# Notebook: an 81-residue minibinder against a cyclic nucleotide-binding domain

The target is a cyclic nucleotide-binding domain-containing protein from Actinomycetota, and the sequence used may be one domain of it. Domains of this family typically bind small signalling nucleotides such as cAMP.

Target sequence: MARDAWLNHLAQVPLFAECDKKQLQQVAAATIEVNIDAGKVLVREGDPGHECFVILDGTASVVRKGENIATLGAGDVVGELAPLTGGNRTATVTAESAMDVLVIGQREFAGLLDEVPGLAVRVLQNLAHRMIELEELAFK

Every structure and every binding outcome here is computed by a model; none has been measured in an assay.

The site is mostly helical. Target residues L81, L113, A120, V123, L124, L127, M131 and I132 offer a greasy surface. Around it sit acids, D114 and E135, and a base, R64.

Starting binder sequence: MSLLERLERAFSRRIRLLRDRRATSRAARREARREVLEAVRAIPREEGRRALELLERRFGFGPIGDAKLEAIARAKQERRN

In the starting design, binder helix 1 lays F11 on L127 and M131, while R14 pairs with E135. Helix 2 adds R33, L37 and V40. In helix 3, L52 sits among L81, L113, A120, V123 and L124, L55 covers L124 and L127, and R49 pairs with D114. In helix 4, D66 pairs with R64 and K68 rests on L134. This is the first working design. Each variant below changes the working design of its moment.

## 1. F11L and G62R

It seems that the F11L, G62R variant is predicted to bind the target less strongly than the working design, which stays in place. F11, in helix 1, packs against target L127 and M131; G62, in a loop, has no steady contact. The model finds no pose for the variant that it trusts, so the new contacts cannot be read. Leucine is still greasy but smaller than phenylalanine and has no ring, which may leave M131 less well covered.

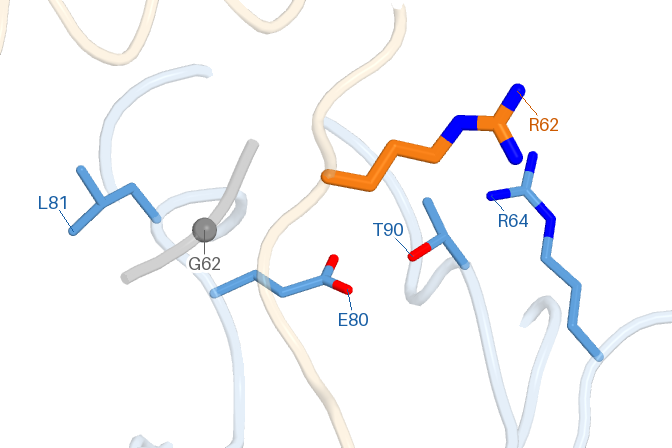
G62R in close-up, laid onto the earlier design's pose, with the old side chain gray, the new one orange and target residues R64, E80, L81 and T90 blue. Each close-up shows one of several predicted models, with close polar atoms joined by dashes; some don't hold up in repeat predictions, and the text doesn't count them.

## 2. R26S, L52K and E70R

The predicted effect of R26S, L52K and E70R on binding is negative, and the working design is unchanged. R26 and E70 touch nothing steadily. L52 is different: it sits in helix 3 against L81, L113, A120, V123 and L124 of the target. No reliable pose emerges for the variant. A likely reason is that lysine brings a charge to a surface made of greasy side chains, though the three mutations are not separated.

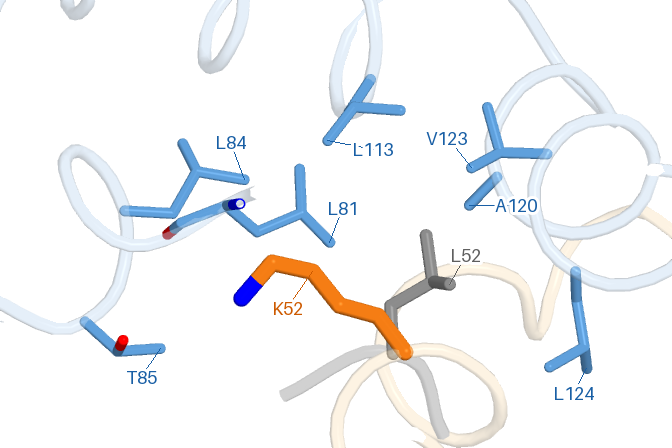
L52K laid onto the earlier design's pose, near target residues L81, L84, T85, L113, A120, V123 and L124.

## 3. R21I and L52F

For R21I with L52F, the model expects binding to fall, so neither mutation is kept. R21, in helix 1, lies against target F139, and L52 fills the same greasy patch as before. Both replacements are hydrophobic, so lost polarity at position 52 is not the issue. Phenylalanine is bulkier than leucine and may fit less well, but the variant's placement is too uncertain to show it.

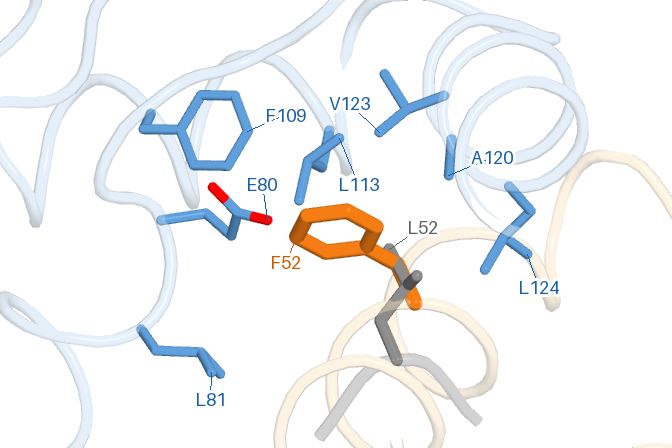
L52F beside target residues E80, L81, F109, L113, A120, V123 and L124.

## 4. F61E and R79M

Once F61E and R79M are introduced, the binder becomes a weaker binder by prediction, and the working design carries on as it was. F61 is in the loop before helix 4 and R79 is near the end of that helix. Neither has a steady target contact beforehand, and the variant has no dependable pose afterwards. The contacts do not explain this result.

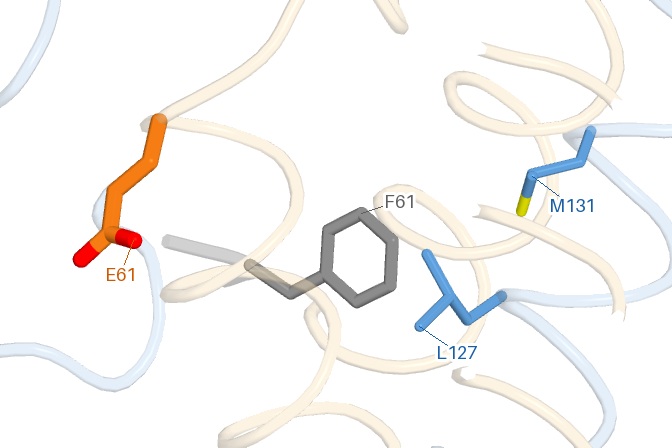
F61E laid onto the earlier design's pose, with target residues L127 and M131.

## 5. F11L, R49A and L52R

It seems that the F11L, R49A, L52R variant is predicted to bind less strongly than the working design, and it is set aside. F11 covers L127 and M131, R49 in helix 3 forms a salt bridge with target D114, and L52 sits in the leucine-rich patch. Alanine has no charge to offer D114, while arginine puts one among greasy residues. Both changes probably hurt, but their shares are unknown and the model settles on no clear pose.

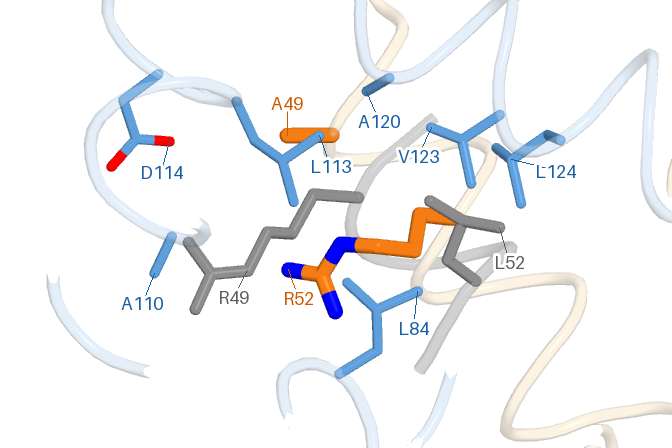
L52R and R49A near target residues L84, A110, L113, D114, A120, V123 and L124.

## 6. L18E and A75L

The predicted effect of L18E and A75L on binding is negative; the working design does not change. L18, in helix 1, packs on target E135, whereas A75, in helix 4, has no steady partner. Glutamate at 18 would bring a negative charge towards an acid, so repulsion is a plausible cause. The variant's pose is not trustworthy enough to confirm it.

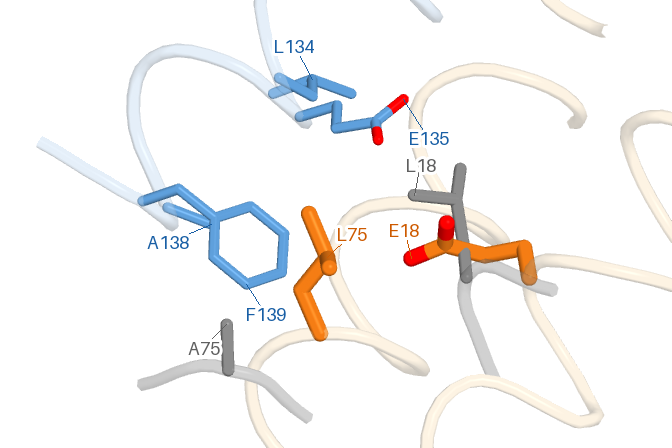
L18E and A75L with target residues L134, E135, A138 and F139.

## 7. L52M, G60D and F61Y

For L52M, G60D and F61Y together, the model expects binding to fall, and the earlier residues remain. L52 is the only one of the three with steady contacts, on L81, L113, A120, V123 and L124. Methionine is also hydrophobic, so charge cannot be blamed there. G60 ends helix 3 and F61 follows it in the loop. With no firm pose for the variant, the contacts leave the cause open.

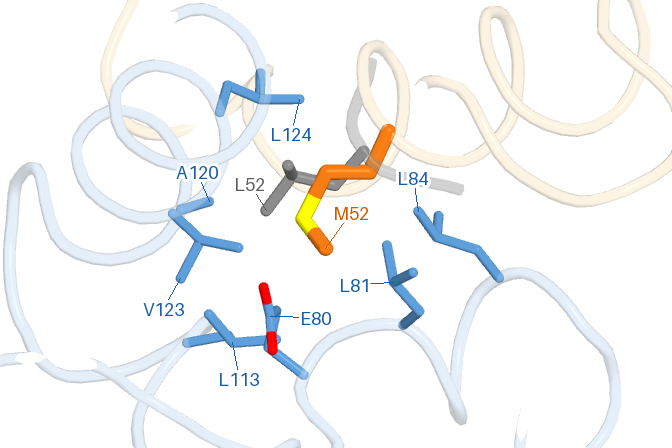
L52M beside target residues E80, L81, L84, L113, A120, V123 and L124.

## 8. R21Q, P63I and L69F

Once R21Q, P63I and L69F are introduced, the binder is predicted to be neither tighter nor weaker, and the working design is retained. The pose shifts. Q21 still rests on target F139 and adds A138; I63, like P63, finds no steady contact; F69 now lies on E67, where L69 had nothing. R14 and R29 also pack on E135. These extra contacts apparently bring no net gain.

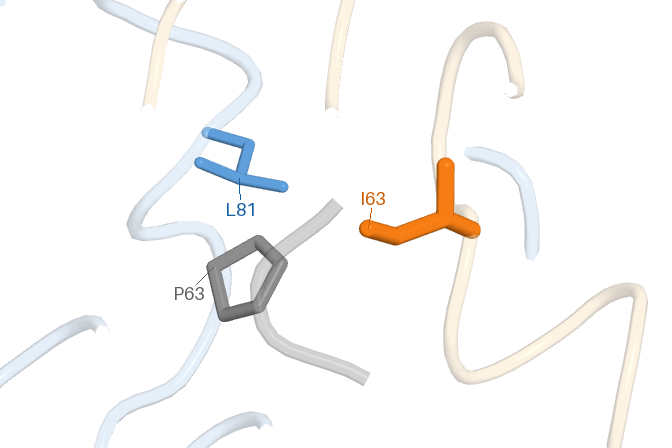
P63I with the old binder laid onto the new pose, near target residue L81.

## 9. R14Y and K68F

It seems that the R14Y, K68F variant is predicted to bind the target far more strongly than the working design, and it becomes the new one. R14, in helix 1, had packed on M131 and I132 and bridged to E135. Y14 keeps all three neighbours and swaps the salt bridge for an H-bond to E135. In helix 4, K68 had rested on L134; F68 packs on M131 instead. Aromatic rings probably suit this greasy patch better than charged chains, though the two mutations are not separated. I64 and I72 gain contacts too, on R130 and on E135 and F139.

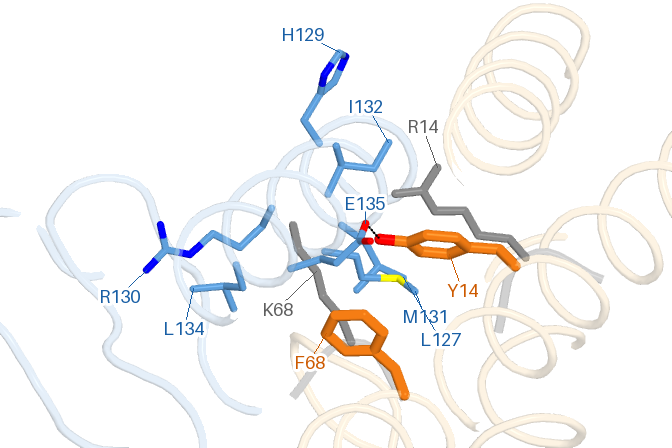
K68F and R14Y among target residues L127, H129, R130, M131, I132, L134 and E135.

## 10. E53D, D66S and F68Q

The predicted effect of E53D, D66S and F68Q on binding is negative, so the working design keeps E53, D66 and F68. D53 is left with only a marginal contact to L84. S66 gives up the salt bridge that D66 made with target R64, and Q68 loses M131 altogether. The pose shifts as well, and L7, L37 and I64 each lose a contact. Losing a charge pair and a greasy contact together is a likely cause.

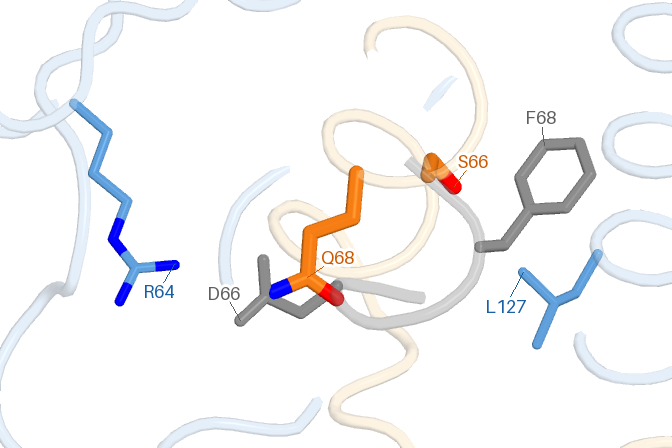
D66S and F68Q with the old binder laid onto the new pose, near target residues R64 and L127.

## 11. G60L, E70D and A73V

For G60L, E70D and A73V, the model expects binding to rise, and all three enter the working design. L60, at the end of helix 3, packs on target L81, which G60 had only grazed. In helix 4, E70 had stayed at the edge of R64, while D70 forms salt bridges with R64 and K65. V73 packs on R64 and E67. The new charge pairs and greasy contact probably help, in shares that cannot be assigned.

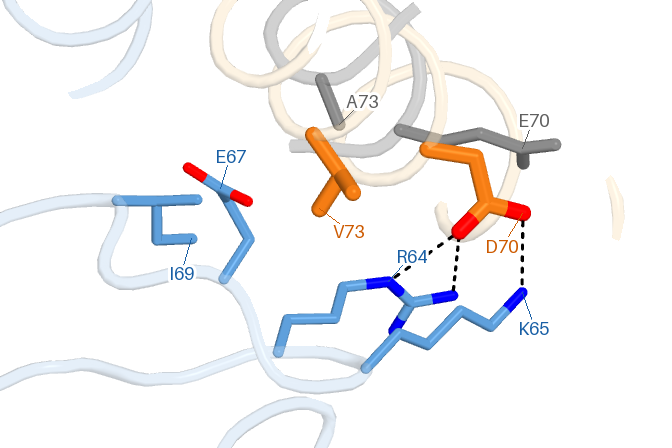
E70D and A73V beside target residues R64, K65, E67 and I69.

## 12. R21Y, E56V and F61Y

Once R21Y, E56V and F61Y are introduced, the binder becomes a tighter binder by prediction, and the working design takes on all three. R21 had no steady contact by this stage; Y21 packs on F139 and H-bonds to its backbone. E56, in helix 3, had an H-bond to T85, which V56 gives up to pack on L81 and L84. Y61 moves from L81 to T85 and G87. Valine's greasy side chain plausibly suits the two leucines, but the gain belongs to the set. R29 loses its salt bridge with E135 along the way.

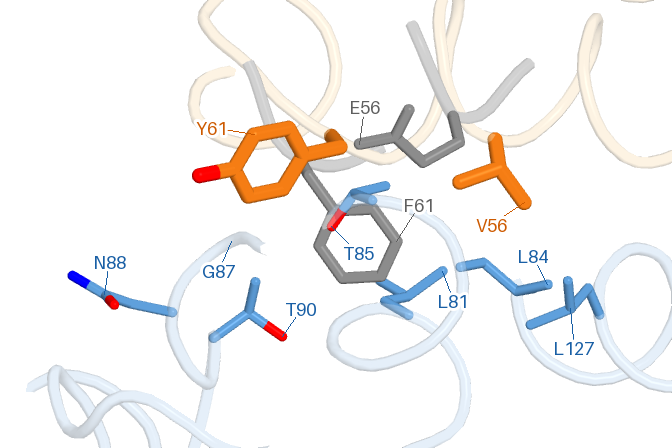
E56V and F61Y with target residues L81, L84, T85, G87, N88, T90 and L127.

## 13. G48S, L55R and F68P

It seems that the G48S, L55R, F68P variant is predicted to bind far less strongly than the working design, which is left alone. G48 only brushes A120 and V121. L55, in helix 3, packs on target L124 and L127, and F68 on M131. Arginine would place a charge against the two leucines, a probable penalty, and proline lacks the ring that covers M131. The variant has no convincing pose.

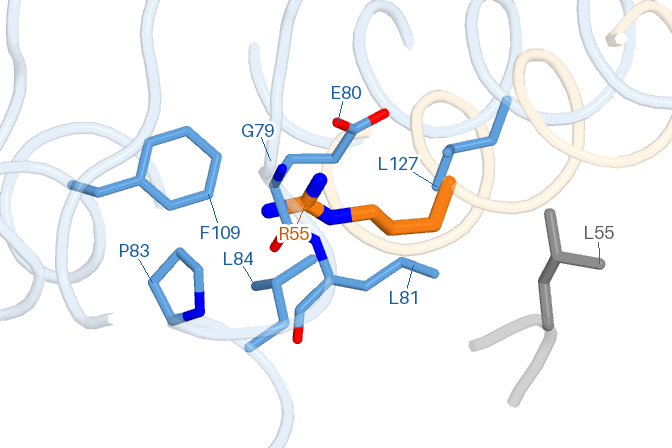
L55R laid onto the earlier design's pose, near target residues G79, E80, L81, P83, L84, F109 and L127.

## 14. R41E, L60G and Y61G

The predicted effect of R41E, L60G and Y61G on binding is negative, and the working design stands. Position 41 touches nothing before or after. L60 had packed on L81, L127 and M131, and G60 touches none of them. Y61 had packed on T85 and G87; G61 only skims T85 and T90. Glycine has no side chain to cover these residues, which probably outweighs the regained R29 salt bridge with E135.

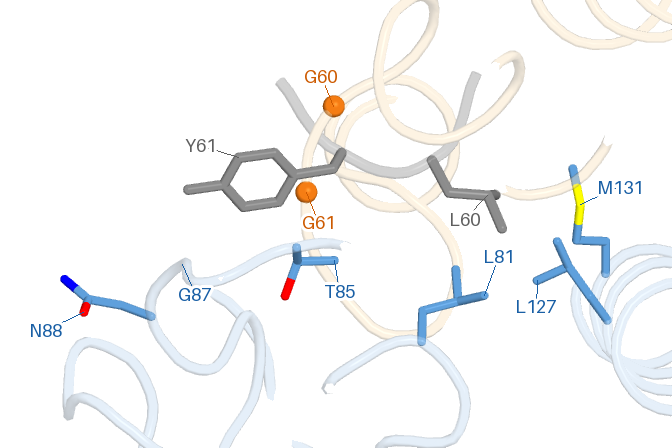
Y61G and L60G near target residues L81, T85, G87, N88, L127 and M131.

## 15. Y21F, V40A and L52F

For Y21F, V40A and L52F, the model expects binding to fall sharply, and none is carried forward. F21 still packs on F139 but, lacking the hydroxyl, loses the H-bond to its backbone. A40, in helix 2, no longer packs on L124 and Q125, though its own backbone H-bonds to Q125. F52 keeps most of its greasy neighbours, loses A120 and gains L127. The lost H-bond and the smaller side chain at 40 may contribute, but the contacts do not clearly account for so large a drop.

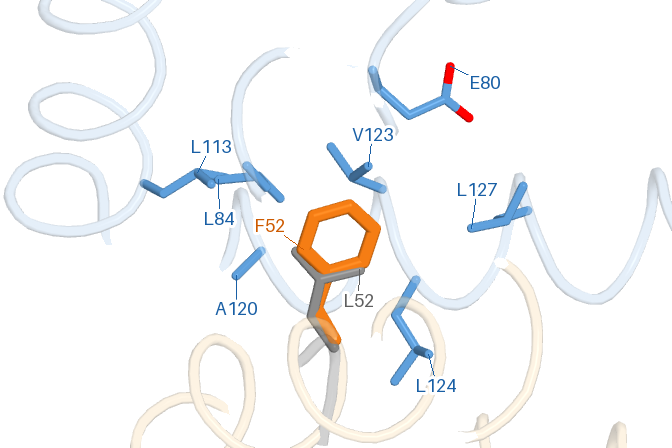
L52F among target residues E80, L84, L113, A120, V123, L124 and L127.

## 16. L60Y and D70V

Once L60Y and D70V are introduced, the binder becomes a far weaker binder by prediction, and the working design keeps L60 and D70. Y60 holds the same three neighbours as L60: L81, L127 and M131. V70, by contrast, has no steady contact where D70 had bridged R64 and K65. An uncharged side chain cannot replace those salt bridges, so their loss is the likelier cause, though not an isolated one.

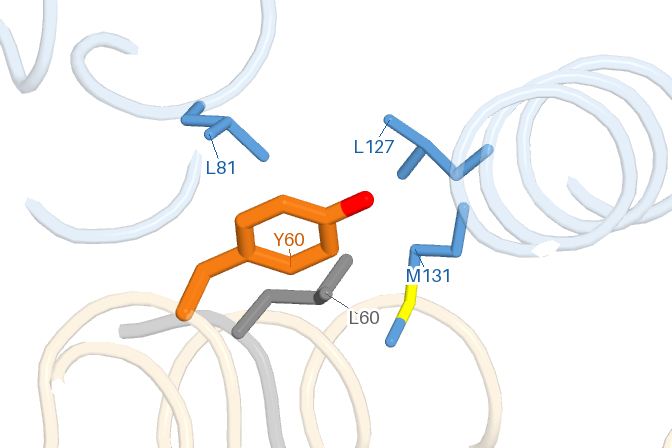
L60Y with target residues L81, L127 and M131.

## 17. Y21R, D70Q and R79L

It seems that the Y21R, D70Q, R79L variant is predicted to bind far less strongly than the working design, which again remains. R21 packs on F139 without the backbone H-bond of Y21. Q70 loses both salt bridges, to R64 and K65. R79 had H-bonded to the backbone of L137 and packed on K140, while L79 just reaches A138. Glutamine is polar but uncharged, so the lost charge pairs are again a reasonable suspect.

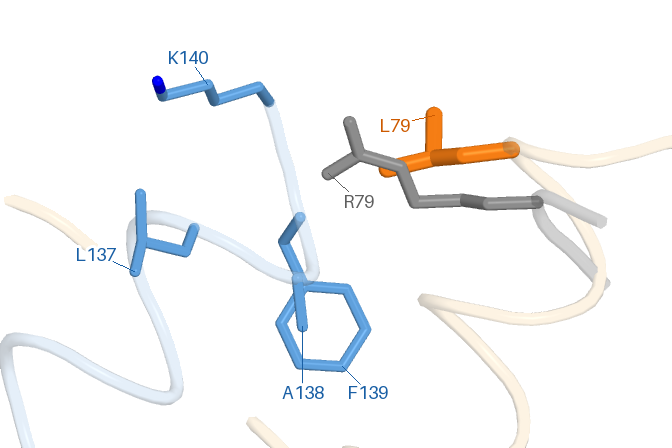
R79L beside target residues L137, A138, F139 and K140.

## Final design

The best design is the one reached with R21Y, E56V and F61Y, which also carries R14Y, K68F, G60L, E70D and A73V. It is predicted to bind far more strongly than the start.

Final binder sequence: MSLLERLERAFSRYIRLLRDYRATSRAARREARREVLEAVRAIPREEGRRALELLVRRFLYGPIGDAFLDAIVRAKQERRN

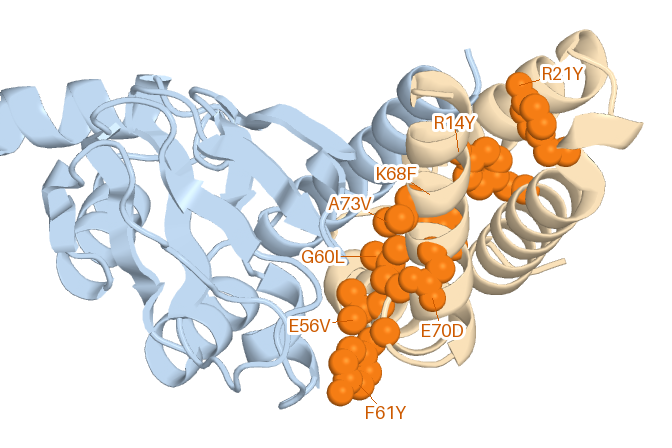
The whole final complex, with the target pale blue, the binder pale orange and the side chains that differ from the start shown as orange spheres.

## What this target wants from a binder

The predictions favor a greasy core with charges placed around it. Binder L52 and L55 face the target's L124 region, and leucine is the safest choice at both. At 52, lysine, arginine, methionine and phenylalanine all appear in weaker variants, always with other mutations, so hydrophobicity alone does not seem to be enough. Arginine at 55 fares badly in company too.

Around M131, the predictions favor aromatic side chains at 11, 14 and 68. Y14 and F68 arrive together in a large gain, while F11L, F68Q and F68P occur only in weaker variants. L60 is favored over glycine beside L81, L127 and M131. Y61 appears in both a weaker and a stronger variant, so its value depends on its companions.

At the edges, charge should be matched. D70 opposite R64 and K65 is the best supported case: both later replacements, valine and glutamine, lose the salt bridges and come with large predicted losses. D66 opposite R64 and R49 opposite D114 follow the same logic on thinner evidence. Y21 is favored beside F139, where it combines packing with an H-bond.

What to avoid is a charge against the leucines, an acid at 18 facing E135, and glycine where a side chain covers the surface. Most mutations were tried in groups, so these are leanings to test one at a time.